The target was a FecR protein domain-containing protein from unclassified Acidobacteriota.

Target sequence: MLQEGGDMSSLVLMLMLQLPTTQFLVSTKAGLVNYVQGAATVKAATSVPAGKVIGTGPGGAVEILLNPGSYLRMGENSKVVLDRVELYDIAVRILEGSAIIEANGFNKDLPLQVATGDLKMEIIKDGVYLFADGKVVVVDGRIRDASNGGLIYGKGNEISNDQGYRARKVKTFTTGLELWSQKRDAEISRANLNVAKSLQQNPNVPIGSLLDVWLWYPAFGSFIYMPGARYRSPYGYRYQAAGEVYSSGSGGFSAASGGEGGRSNANSGGGFSNASSGGGGGGVSAGPVGGGAPSAPSIPSSGSHSTPVAP

Starting minibinder sequence: MSEDKPYVPGEPGAVNLRVILPEGKYVNVSIYKNGTAQIWLTDDVALPSPEEEKIINEAIEKKKKEHPEFFKK

Nothing was measured; all structures and effects on binding are a model's predictions.

## Mutant 1: S30->E

Binder S30, in the second strand, had no steady target contact. The S30->E variant probably bound better than the starting design. E30 made no steady contact either, while the pose shifted and binder Q38 stopped packing against target S209. The contacts did not explain the gain. This mutant became the incumbent.

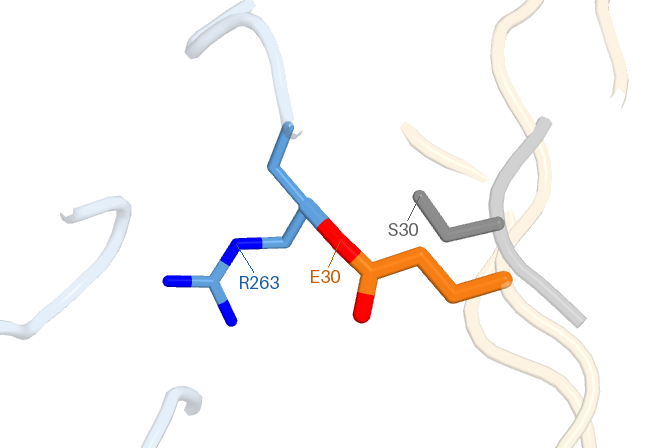
S30->E with target R263; in the close-ups, the old side chain is gray, the new one orange and target residues blue. Dashes in these pictures mark polar contacts in a single prediction; some don't hold up in repeat predictions, and the text doesn't count them.

## Mutant 2: N57->T

Binder N57, in the first helix, hydrogen-bonded to target Q23. N57->T was a predicted regression from the incumbent. T57 only grazed target L17 and Q23, suggesting that the short, branched side chain could not reach far enough to keep the bond.

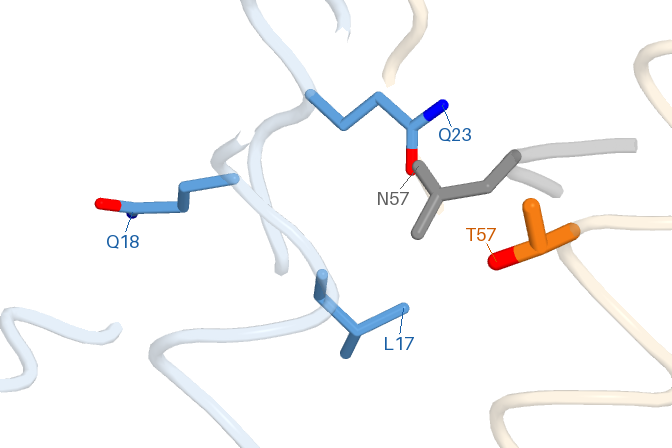
N57->T with target L17, Q18 and Q23.

## Mutant 3: L47->F

Binder loop residue L47 rested against target A45 and W216. L47->F was expected to come out ahead of the incumbent. F47 kept those contacts and added target L25 and F223, while binder W40 gained target S209. The larger aromatic ring probably covered this hydrophobic patch more fully. The edit was carried forward.

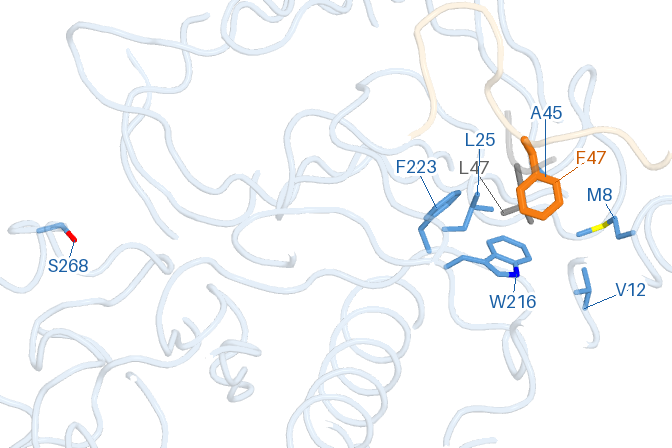
L47->F with target residues including L25, A45, W216 and F223.

## Mutant 4: T36->L

Binder T36, in the third strand, lay against target T22. In silico, the affinity of T36->L declined sharply relative to the incumbent. L36 touched target T22 and V205, but in the shifted pose binder F47 traded target L25 for T46. Leucine is longer than threonine and less suited to strands, so it may have displaced the binder.

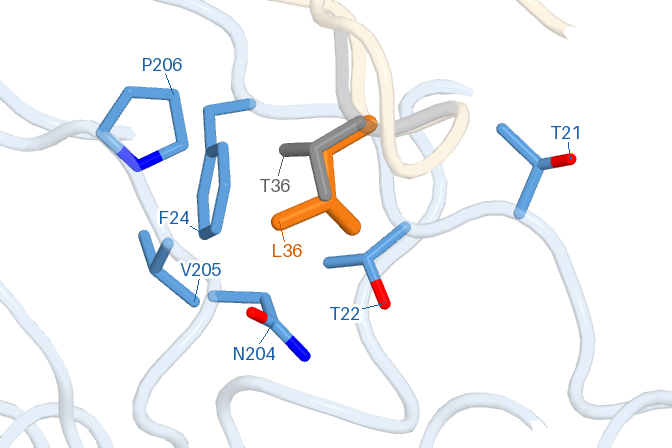
T36->L with target residues including T22, F24 and V205, the old binder laid onto the new pose.

## Mutant 5: Y7->R

Binder Y7, in a loop near the N-terminus, had no steady target contact. Under Y7->R, predicted binding was worse. R7 merely brushed target S209 as the pose shifted, and the contacts offered no clear reason for the loss.

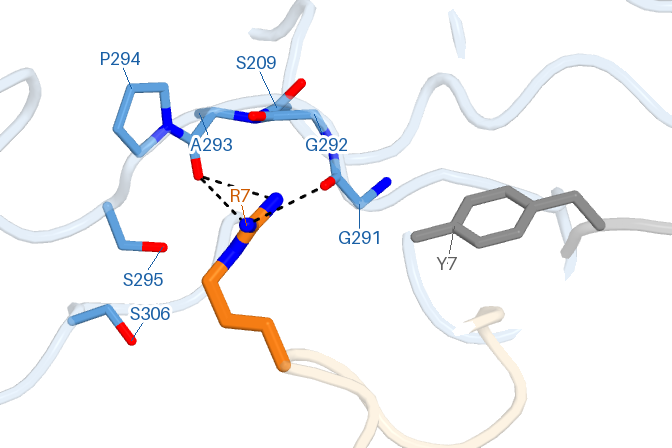
Y7->R with target residues including S209 and G291 to S295, the old binder laid onto the new pose.

## Mutant 6: F47->Q

Binder F47 sat against target L25, A45, W216 and F223. The F47->Q variant probably bound far worse than the incumbent. It could not be placed reliably on the target, so its contacts were unknown. A polar amide was presumably a poor substitute for a ring on this nonpolar surface.

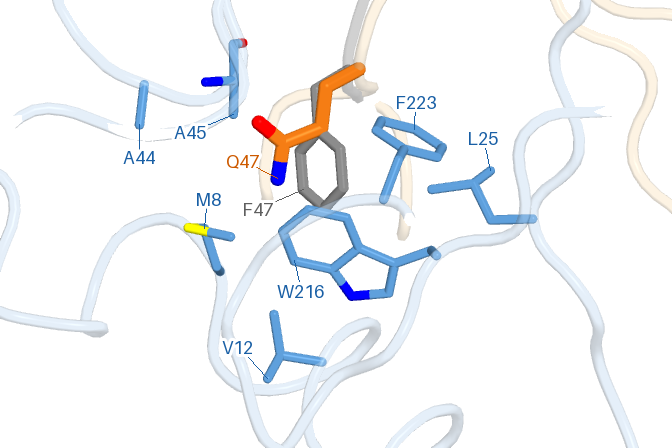
F47->Q with target residues including L25, A45, W216 and F223, the variant laid onto the earlier design's pose.

## Mutant 7: F47->R

This edit again replaced the binder ring that met target L25, A45, W216 and F223. F47->R was a computed step back from the incumbent. R47 retained target A45 and W216 but lost L25 and F223. Arginine's long aliphatic stem may have supplied some of the packing that glutamine could not, without matching phenylalanine.

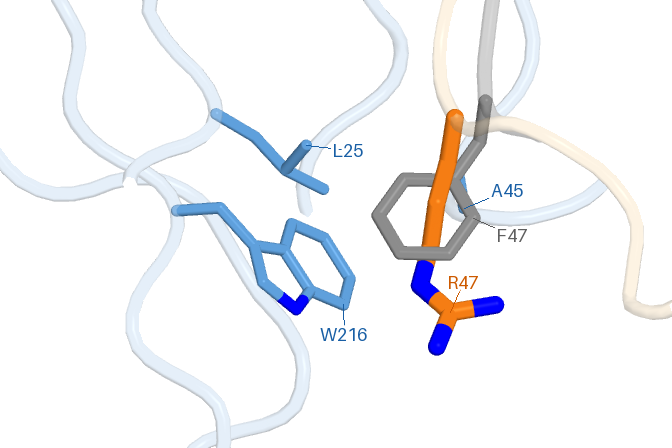
F47->R with target L25, A45 and W216, the old binder laid onto the new pose.

## Mutant 8: L41->F

Binder L41, just beyond the third strand, made a backbone hydrogen bond with target V26 and touched target S27 and F223. L41->F was predicted to fall far behind the incumbent. No dependable binding arrangement emerged. The rigid ring may have been too bulky to sit beside the paired backbones.

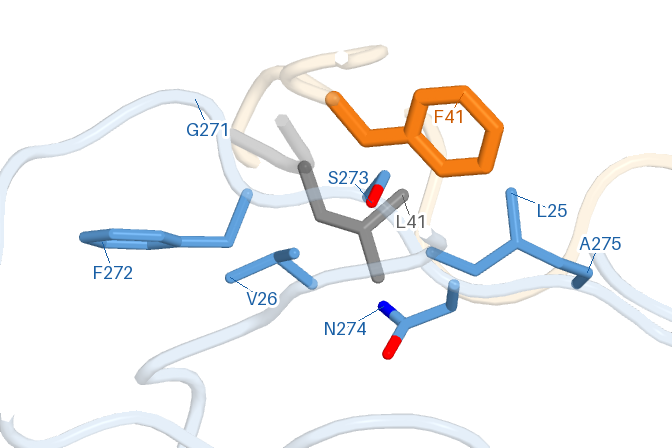
L41->F with target residues including L25 and V26.

## Mutant 9: N57->Y

Binder N57 still held its hydrogen bond to target Q23. In silico, the affinity of N57->Y dropped below the incumbent's. Y57 leaned against target Q23 without bonding to it. Since threonine had also lost this bond and fared worse, a well-placed polar group appeared to matter more than bulk.

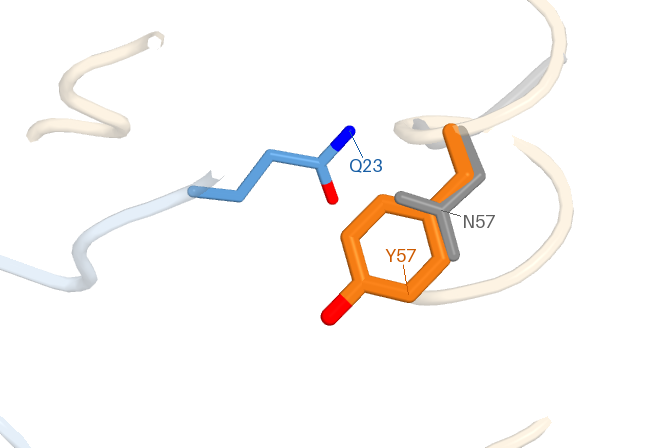
N57->Y with target Q23, the old binder laid onto the new pose.

## Mutant 10: A37->V + Q38->F + N57->Q

In the binder's third strand, A37 paired its backbone with target T22 and F24, while Q38 touched target L210 and hydrogen-bonded to S209 and the backbone of P206. Binder N57 bonded to target Q23. Under the combined edits, predicted binding was far better.

V37 preserved the backbone pairing and added contact with target Q23, which binder I39 ceased to touch. F38 exchanged the polar bonds for packing among target F24, V26, V205 and L210. Q57 kept the hydrogen bond to target Q23, and binder A46 gained target K29. Burial of the ring, valine's preference for strands and the retained amide could all have contributed, but no edit was tested alone. All three were carried forward.

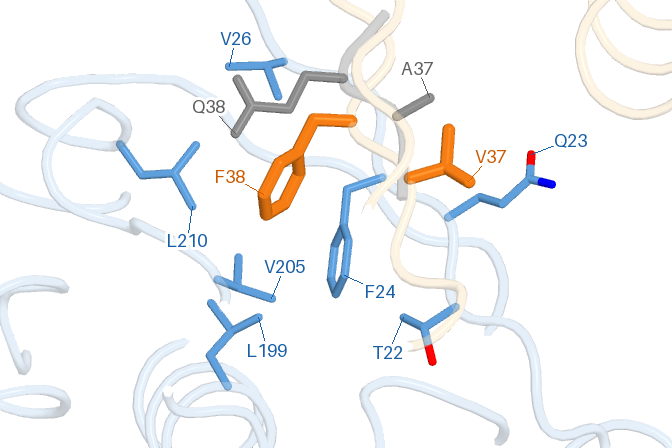
Q38->F and A37->V with target T22, Q23, F24, V26, L199, V205 and L210.

## Mutant 11: L41->Q

Binder L41 now touched target L25 and S27 and kept its backbone bond with V26. The L41->Q variant probably bound much worse than the incumbent. Q41 retained the backbone bond and the contact with target S27, even adding a hydrogen bond to that serine, but lost L25. The new bond apparently could not replace hydrophobic packing. Together with the phenylalanine result, this suggested a need for a medium-sized nonpolar side chain.

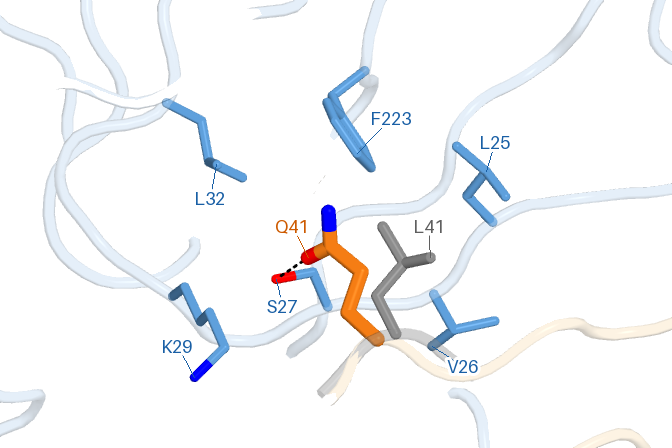
L41->Q with target L25, V26, S27, K29, L32 and F223.

## Mutant 12: V37->L + D43->S + I60->E

Binder V37 paired with the backbone of target T22 and F24 and touched Q23. Binder loop residue D43 made a backbone hydrogen bond to target K29, and binder I60, in the first helix, grazed target Q23. The combination was a large predicted regression from the incumbent. Its position on the target was too uncertain to assign contacts. Weaker strand preference at 37, lost negative charge near target K29 or new charge at 60 might each have been responsible.

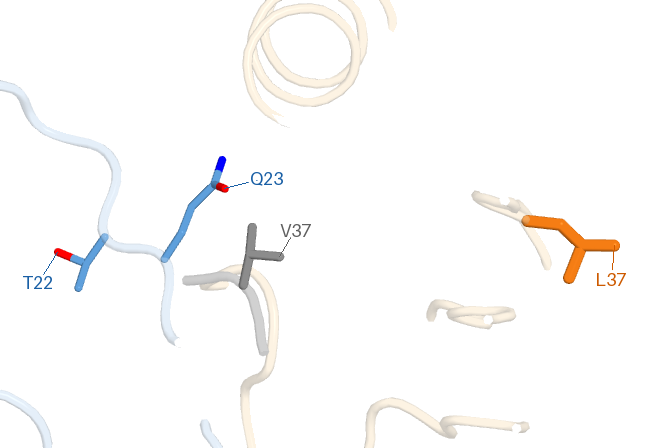
V37->L with target T22 and Q23, the variant laid onto the earlier design's pose.

## Mutant 13: Y32->S

Binder Y32, in the second strand, lay over target V205 and P206. Y32->S was expected to come out behind the incumbent. S32 reached target P206 but not V205, although binder L41 regained target F223. Serine probably covered too little of the nonpolar loop surface that the ring had shielded.

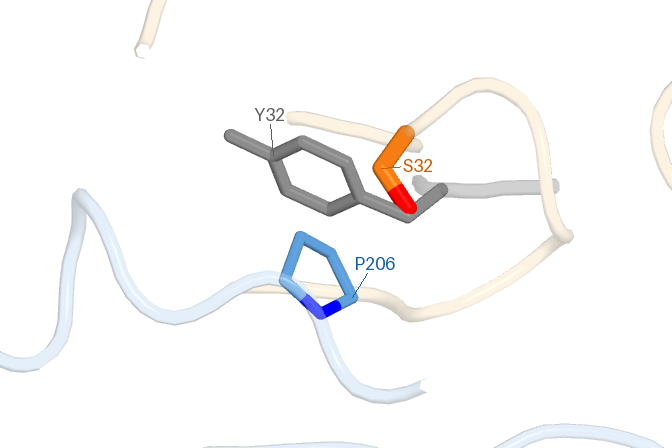
Y32->S with target P206, the old binder laid onto the new pose.

## Mutant 14: S2->L

Binder S2, at the N-terminal end, had no steady target contact. In silico, the affinity of S2->L was about on par with the incumbent's. L2 also found no lasting partner despite a shifted pose, consistent with a position outside the interface. The edit was not kept.

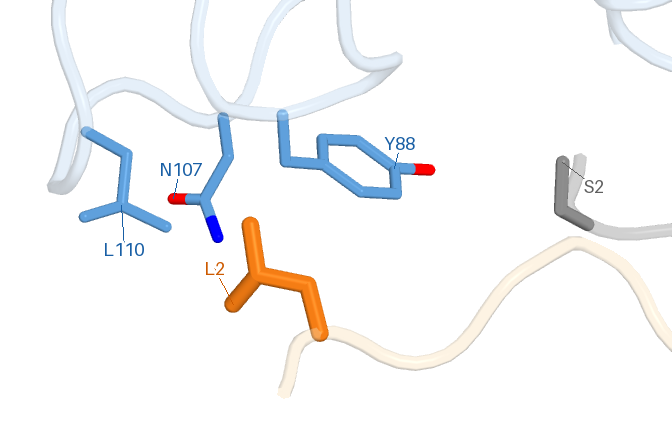
S2->L with target Y88, N107 and L110, the old binder laid onto the new pose.

## Mutant 15: I39->L + A46->L + F47->V

Binder I39, in the third strand, paired with the backbone of target F24 and V26 and touched L25. In the following loop, binder A46 met target K29, and binder F47 met target L25, A45, W216 and F223. Under these edits, predicted binding was worse.

L39 kept the old contacts and added target Q23, L46 moved to target L32, A45, T46 and S47, and V47 retained only target W216. Binder W40 gained target S27, and binder L41 gained packing with target V26 and F223. Loss of the ring may have outweighed these additions, in line with the other replacements of F47, but the edits were not separated.

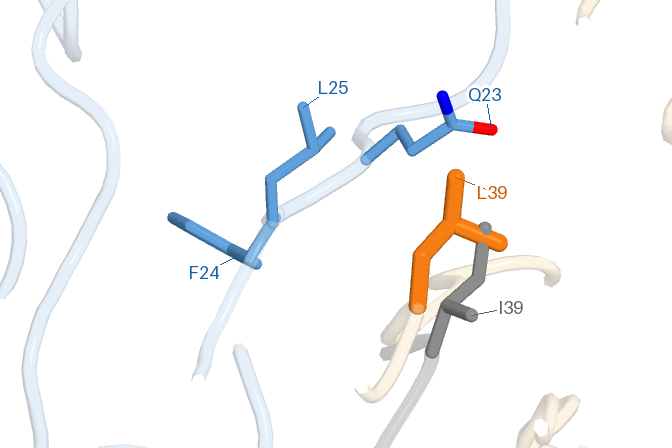
I39->L with target Q23, F24 and L25.

## Mutant 16: P12->S

Binder loop residue P12 had no steady target contact. The P12->S variant probably bound about as well as the incumbent. S12 likewise stayed off the interface, and a new contact between binder E53 and target L19 brought no evident benefit. The incumbent was retained.

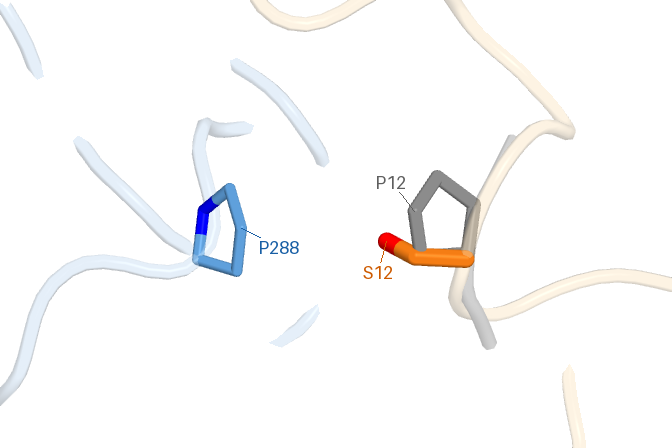
P12->S with target P288, the old binder laid onto the new pose.

## Final design and target preferences

The best design was mutant 10, carrying S30->E + A37->V + Q38->F + L47->F + N57->Q. It was predicted to bind far better than the starting design, with a confidently modelled interface.

Final sequence: MSEDKPYVPGEPGAVNLRVILPEGKYVNVEIYKNGTVFIWLTDDVAFPSPEEEKIIQEAIEKKKKEHPEFFKK

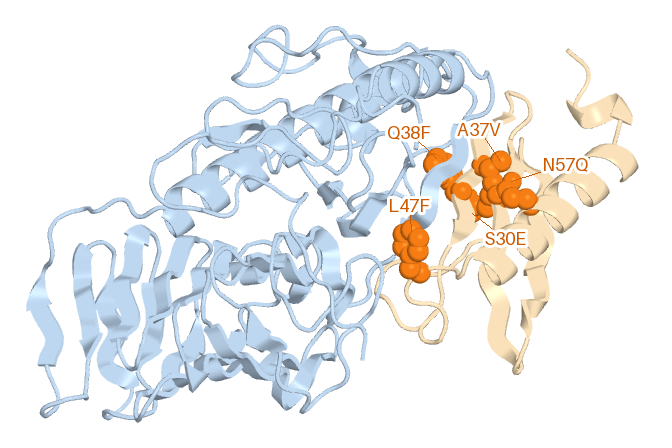
The final complex, with the target pale blue, the binder pale orange and side chains that differ from the start as orange spheres.

The predictions favored a binder that paired its backbone, through V37, I39 and L41, with the target strand from T22 to V26, and flanked that pairing with hydrophobic side chains. Binder F47 covered target L25, A45, W216 and F223, and binder Y32 covered target V205 and P206. Binder F38 nestled among target F24, V26, V205 and L210, although its benefit was not isolated, and binder W40 met target V26 and S209. Position 41 favored leucine, position 36 threonine over leucine, and position 57 an amide able to hydrogen-bond with target Q23. Glutamate was preferred to serine at 30 for unexplained reasons, while the edits at 2 and 12 made little difference.

In the binder, the predictions argued against polar or charged residues at 47, an aromatic ring or amide at 41, a small residue at 32, arginine at 7, and edits at 57 that sacrificed the bond to target Q23.